Designing a nanobody against a bacterial pyrophosphokinase

A tyrosine at the end of a strand is the most distinctive feature of this site, offering both an aromatic face and a hydroxyl group, with a helix and two loops nearby. It belongs to the target, 2-amino-4-hydroxy-6-hydroxymethyldihydropteridine pyrophosphokinase from Oceanospirillales, an enzyme of folate synthesis. All structures here were computed, and the effects on binding are estimates that no experiment has tested.

Target sequence, possibly one domain of the protein: MNYYLISLGSNINADEFLPKALNLINSDYDIISYSHVLQNPACGEYFKSPFHNQLLLLKSSQENKQLKKVFEEFEIQLGREGKSPERKYKDRTIDIDILSQAKTPLEALAIPLTEPYNQRLMNDWQLPTFS

Starting nanobody: QVQLVESVGGLVQPGDSLRLSCAASGPTFGYQLMAWFRQVPGKEREFVSHIDVIGRTQYADSVEGRFTISRDSAKRTVYLQMNTLAPEDTAAYYCAALSGYFFGLDEPESYESWGQGTLVTVSS

Predicted structure:
Amino acid sequence: MNYYLISLGSNINADEFLPKALNLINSDYDIISYSHVLQNPACGEYFKSPFHNQLLLLKSSQENKQLKKVFEEFEIQLGREGKSPERKYKDRTIDIDILSQAKTPLEALAIPLTEPYNQRLMNDWQLPTFS
Amino acid sequence: QVQLVESVGGLVQPGDSLRLSCAASGPTFGYQLMAWFRQVPGKEREFVSHIDVIGRTQYADSVEGRFTISRDSAKRTVYLQMNTLAPEDTAAYYCAALSGYFFGLDEPESYESWGQGTLVTVSS
């Protein structure tokens, strides 16, 4: 049994696509906890809208490689739904990234985070007590 | 920043059903955990039910099996279906929302936004 720290990001209708991603993941996987959503200012000229970021803690017997393939399929599915003729920039309906894999929840959460928005999310995340 | 508006409550008989709705305005409904609380005059607000963004629900023991919380993202509305009402269910019912830290979800202090409340009276 593995525990995964997952990062979600969206800058196209994030109030639609973050919950949709959570629901796709929840249909196949055990979401132990998910964080609040943090609005992050857009980076560079590629992204005109602020990113919204979220973390989640996932429990699964699947190994990292298999889980990554499933998440890539979810990104493709949600990318088709998010396309708009009015979107001119490299906007993202959803990014689903595996940040860590571990055998315990505490180990999965203990990794060093490099992105400031993930550090902020982790600091503010009200997690259940693990025994 | 979220505005919550409950439907009109009512006066009903024991054993009746009543459905409350709570319409939410604002851009964050999709991220929010939604809850119902109730308050009898002179008492603290008491947890009734909550529903999270992926549809997971919790109920107070006193209402479990009789009350059902649900949400409709398209209508930006949360509902409380109250069946088999009894005089002890008489209270002001409040809708609440939380987009921040999902902590102490049965405690009123954890919620960021509140509706105005609506009175439900079950005759004794």

Residues are numbered sequentially along each chain, without an antibody numbering scheme. A script chose the mutations, all in the binder's three recognition loops, CDR1 to CDR3. Each candidate was made from the best design so far and compared with it. The starting nanobody could not be placed on the target with confidence.

1. The first candidate combined I to N at position 54 in CDR2 with F to N at position 103 in CDR3. Neither original residue had reliable contacts. Predicted binding was reduced, and the pair was dropped. The placement remained uncertain, so although two hydrophobic side chains had become polar, neither mutation could be singled out.

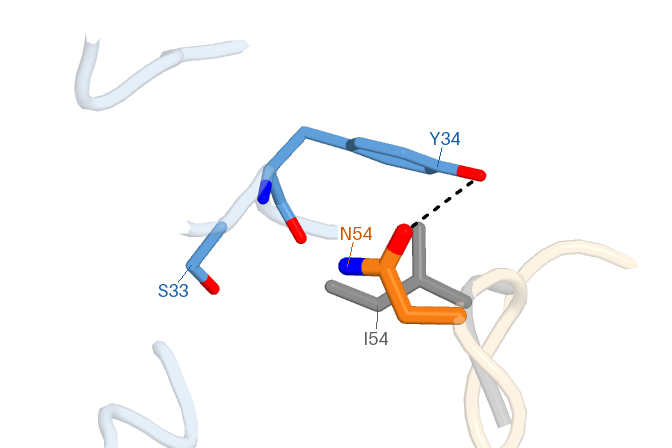
I to N at binder position 54 near target S33 and Y34, with the models overlaid and, as in all close-ups, the old side chain gray, the new one orange and target residues blue. In every panel, a dashed line is a polar contact in that particular model; the description keeps to bonds found in a majority of the models.

2. F to Y at position 103 added a hydroxyl to a ring with no established partner. This left predicted binding essentially unchanged. The nanobody still had no dependable orientation, and F103 stayed.

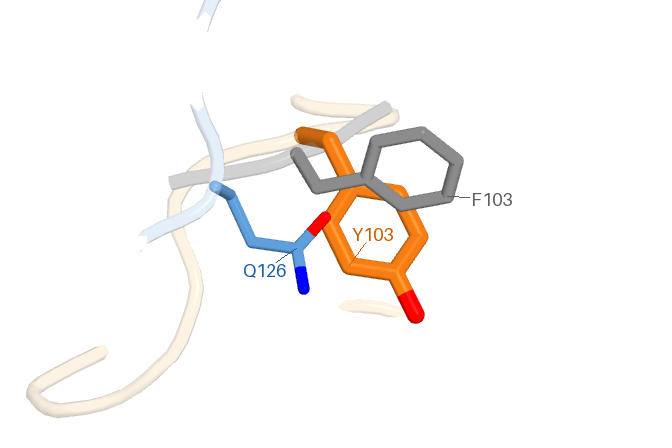
F to Y at binder position 103, with target Q126.

3. G to R at position 100 put a long, charged side chain into CDR3, where the glycine's contacts were unknown. The candidate had reduced predicted binding and was set aside. No reliable interface emerged to explain the loss.

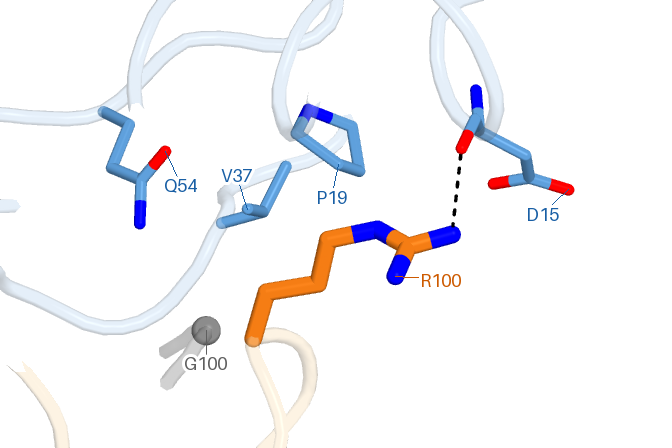
G to R at binder position 100 in overlaid models, with target D15, P19, V37 and Q54.

4. D to Y at position 52 in CDR2 came together with Y to L at position 101 in CDR3, both at positions without known contacts. Predicted binding was reduced, and neither was kept. With the complex still poorly defined, the cost could not be divided between them.

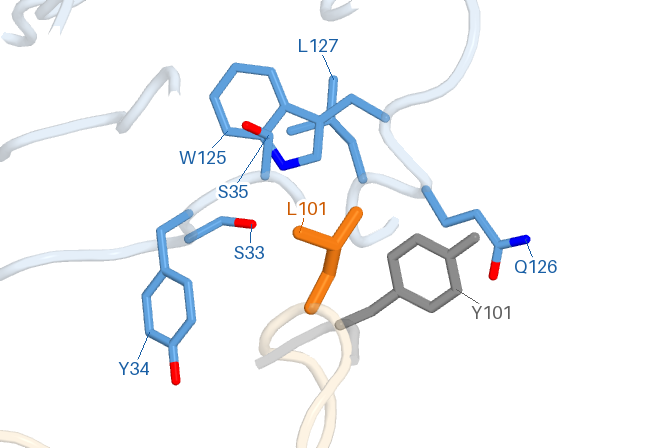
Y to L at binder position 101 in overlaid models, with target S33, Y34, S35, W125, Q126 and L127.

5. D to F at position 52 replaced the same unplaced aspartate, this time as a single mutation. The result was reduced predicted binding, so the starting design stood. Both candidates with a ring here had lost ground, suggesting that a small polar group suited the position better, though no trustworthy structure showed why.

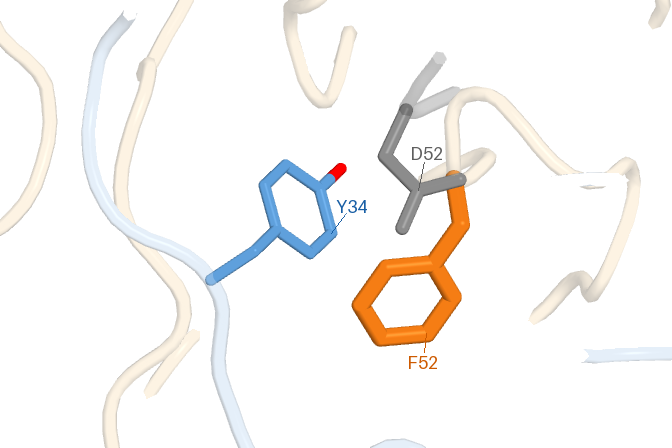
D to F at binder position 52, with target Y34.

6. G to S at position 30 gave a small hydroxyl side chain to a CDR1 residue with no defined contacts. Predicted binding was greatly improved, and this became the best design so far. The nanobody now adopted a confident pose, in which its S30 rested against target D15 and hydrogen-bonded to that residue's backbone. The bond may have anchored CDR1 to the helix, and replacing a flexible glycine may also have steadied the loop.

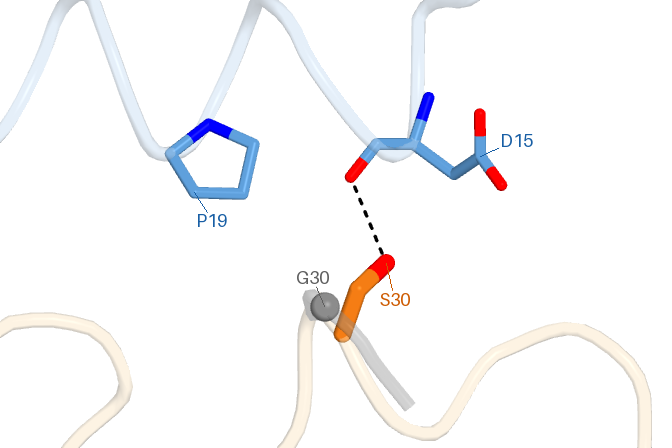
G to S at binder position 30, with target D15 and P19.

7. The next candidate paired I to Y at position 54 with Y to L at position 101. Binder I54 had lain against L22, N23 and N26 of the target helix. Binder Y101 had packed against target Y34 and made backbone hydrogen bonds with S33 and Y34. Predicted binding was sharply reduced, and the pair was discarded. The model no longer settled on a position. Tyrosine may have crowded the helix, or leucine may have covered target Y34 poorly, but the two effects could not be separated.

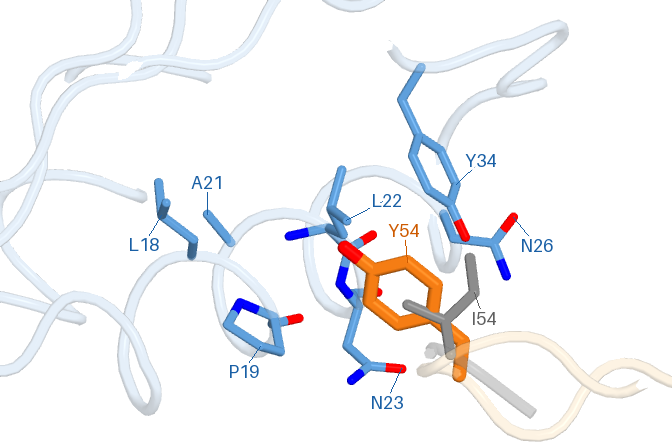
I to Y at binder position 54 in overlaid models, with target L18, P19, A21, L22, N23, N26 and Y34.

8. F to Y at position 103 was tried again, now with S30 present and the phenylalanine touching target P128 and F130. Predicted binding was about the same, and F103 was retained. The tyrosine met target L127 and P128 and formed a backbone-to-backbone hydrogen bond with Q126. Elsewhere, binder V53 shifted from target Y34 to P19, binder F102 reached W125, and binder S30 stopped packing against D15. These gains and losses may have balanced out.

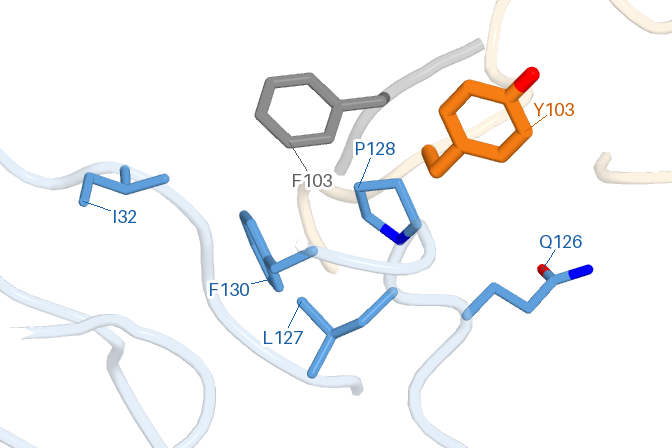
F to Y at binder position 103, with target I32, Q126, L127, P128 and F130.

9. Y to I at position 31 altered a CDR1 residue that had nestled among target A14, D15, L18, V37 and H52 and hydrogen-bonded to the D15 backbone. A large reduction in predicted binding followed, so Y31 stayed. The binder could no longer be placed reliably. Isoleucine is hydrophobic but shorter and branched, and it probably could not span this patch as a flat ring did.

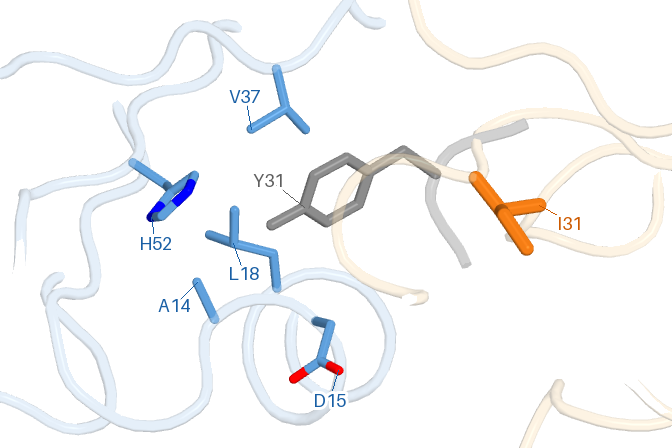
Y to I at binder position 31, with target A14, D15, L18, V37 and H52.

10. Y to I at position 31 was then combined with F to I at position 103, removing the ring beside target L18 and V37 and the ring on target P128 and F130. Predicted binding was again greatly reduced, and the candidate was rejected. Its placement was uncertain too. Because the first mutation had done as much alone, little could be learned about the second.

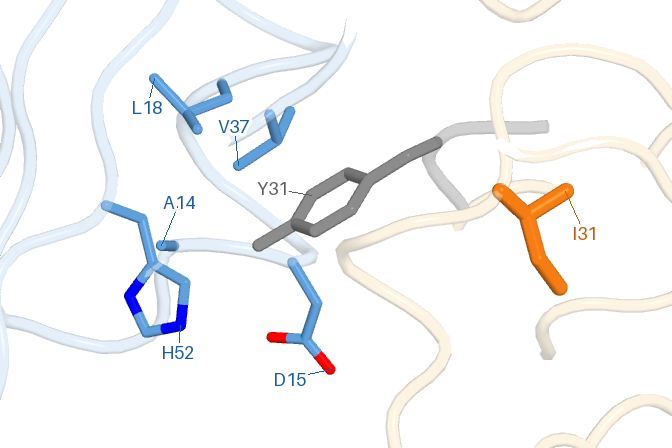
Y to I at binder position 31 in the double mutant, with target A14, D15, L18, V37 and H52.

11. S to R at position 99 replaced a small CDR3 residue that had touched target H36. The mutation strongly reduced predicted binding and was not kept. No convincing pose remained. Arginine's long reach or positive charge may have been hard to accommodate beside the histidine.

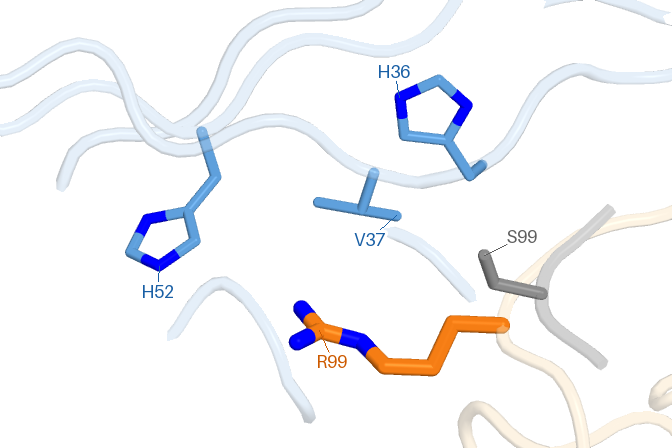
S to R at binder position 99, with target H36, V37 and H52.

12. Y to F at position 31 accompanied L to I at position 98. The tyrosine had occupied the patch around target L18 and bonded to the D15 backbone, while the CDR3 leucine had made no consistent contact. Predicted binding was improved, and both mutations were carried forward. Binder F31 kept all the tyrosine's packing partners without the hydrogen bond, and I98 also lacked steady contact. Binder V53 traded packing on target Y34 for packing on P19 and a backbone hydrogen bond to Y34, while binder S99 gained a bond to the target V37 backbone. The hydroxyl at position 31 thus appeared dispensable, although neither mutation could be credited alone.

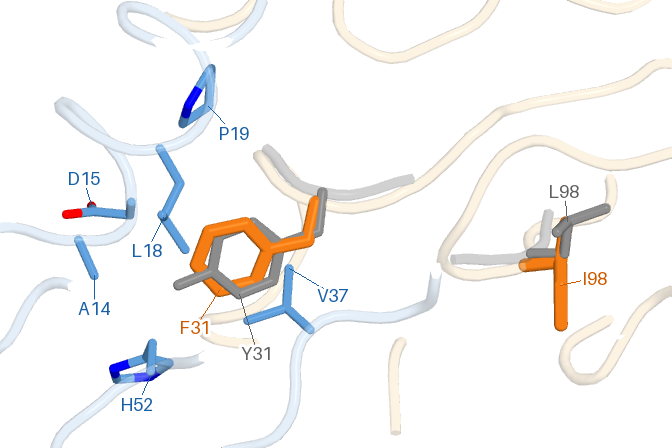
Y to F at binder position 31 and L to I at position 98, with target A14, D15, L18, P19, V37 and H52.

13. S to Q at position 99 lengthened a residue that now both touched target H36 and hydrogen-bonded to the V37 backbone. This improved predicted binding, making it the best design so far. Glutamine had the same partners, so the contacts alone did not explain the gain. Its neutral amide may have reached the backbone more comfortably than serine's hydroxyl, without arginine's charge and extra length.

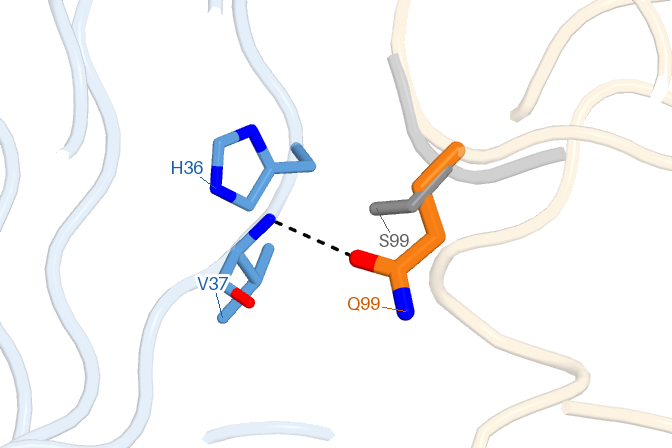
S to Q at binder position 99, with target H36 and V37.

14. S to Y at position 110 enlarged a CDR3 residue that had only grazed target Q126. Predicted binding was effectively unchanged, and the serine stayed. The tyrosine did pack against Q126, but covering a flexible polar side chain at the rim of the site probably offered little.

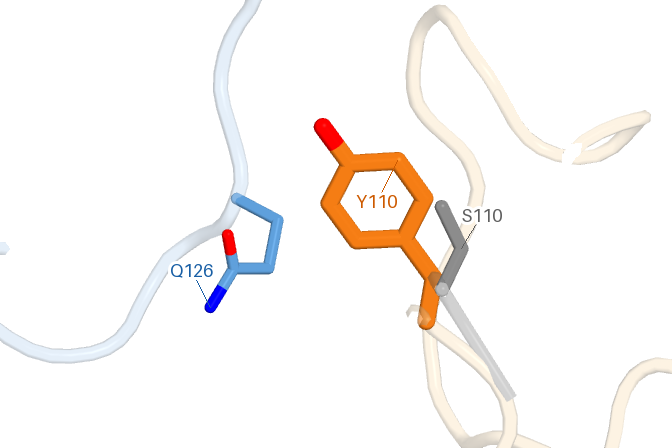
S to Y at binder position 110, with target Q126.

15. T to S at position 28 removed a methyl group from a CDR1 residue with no lasting target contact. With predicted binding much the same, T28 was kept. Serine likewise found no steady partner, which probably explained the tolerance. Binder F31 picked up a contact with target P19, to no evident benefit.

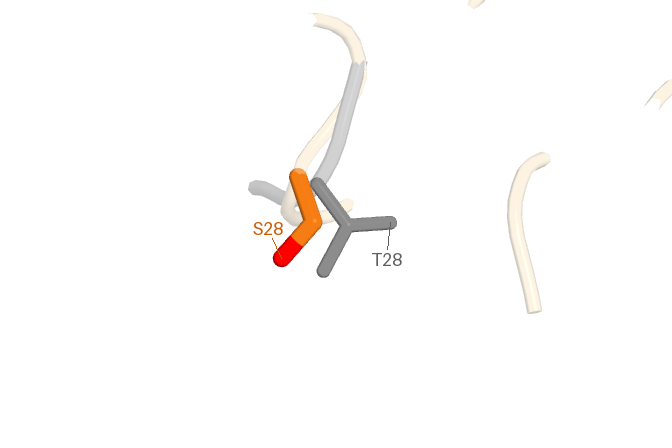
T to S at binder position 28, with no target residue near enough to be drawn.

16. F to Y at position 102 added a hydroxyl to a CDR3 ring that had leaned on target Q126. Predicted binding held steady, and the mutation was not adopted. The tyrosine touched target W125 as well as Q126 and hydrogen-bonded to the H36 backbone. However, binder V53 lost its backbone bond to target Y34, which may have offset the gain.

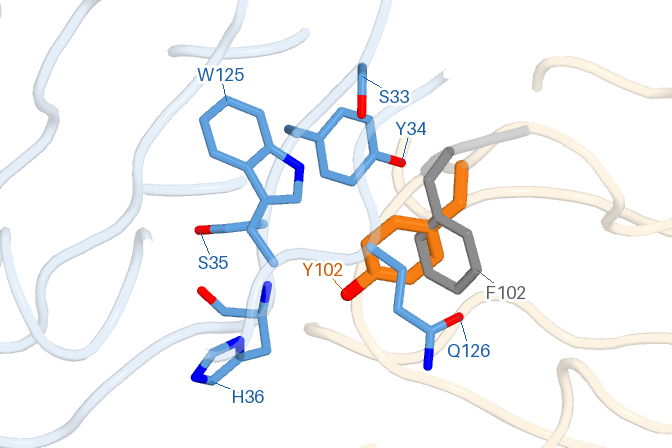
F to Y at binder position 102, with target S33, Y34, S35, H36, W125 and Q126.

17. G to R at position 100 was revisited, with the glycine now lightly brushing target Y34, S35 and H36. Predicted binding was severely reduced, and G100 stayed. The complex lost its well-defined arrangement. The loop probably ran too close to the target to admit arginine, or needed a backbone shape that glycine allows. Either would fit the earlier loss with this mutation.

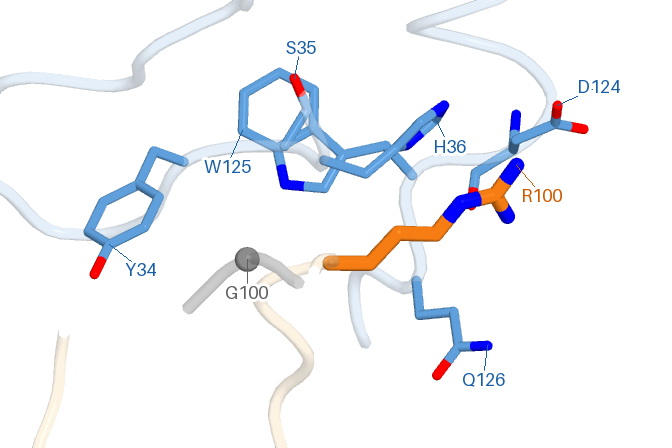
G to R at binder position 100 in overlaid models, with target Y34, S35, H36, D124, W125 and Q126.

The best design overall was candidate 13, carrying G to S at position 30, Y to F at position 31, L to I at position 98 and S to Q at position 99. Its modeled interface was confident, and its predicted binding was greatly improved over the start.

Final nanobody: QVQLVESVGGLVQPGDSLRLSCAASGPTFSFQLMAWFRQVPGKEREFVSHIDVIGRTQYADSVEGRFTISRDSAKRTVYLQMNTLAPEDTAAYYCAAIQGYFFGLDEPESYESWGQGTLVTVSS

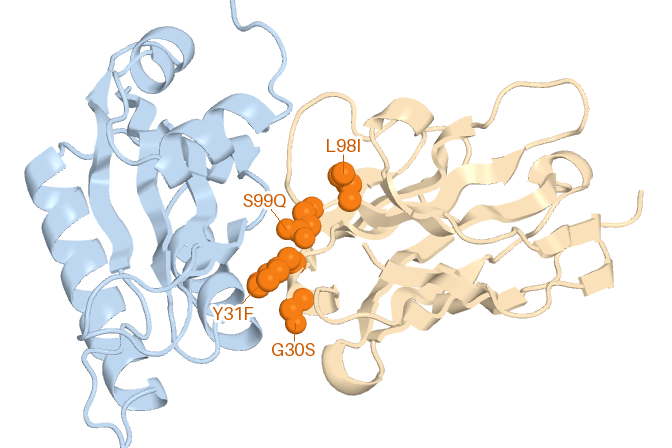
The whole final complex, with the target pale blue, the binder pale orange and the side chains that differ from the start as orange spheres.

Along the target helix, the predictions favored a small hydrogen-bonding residue at binder position 30, against target D15, and an aromatic ring at position 31, among target A14, D15, L18, V37 and H52. Binder V53 and I54 continued this coverage with aliphatic side chains, the first against target P19 and the second against L22, N23 and N26.

Along the strand, target Y34 was the hub of the modeled interface, hydrogen-bonded to binder D52 and the backbones of V53 and Y101, and packed against D52 and Y101. Binder R56 bonded to the backbone of target I31, though it was never varied. Beside target H36 and V37, the predictions favored neutral, polar glutamine at binder position 99, followed by glycine at 100. Binder positions 102 and 103, near target Q126 and P128, accepted either phenylalanine or tyrosine.

The predictions argued against isoleucine at binder position 31, arginine at 99 or 100 and, more tentatively, a ring at 52. Replacing binder I54 and Y101 together was also costly. Extra contacts around target Q126 brought no predicted gain, so the models favored preserving the fit along the helix and strand over enlarging its rim.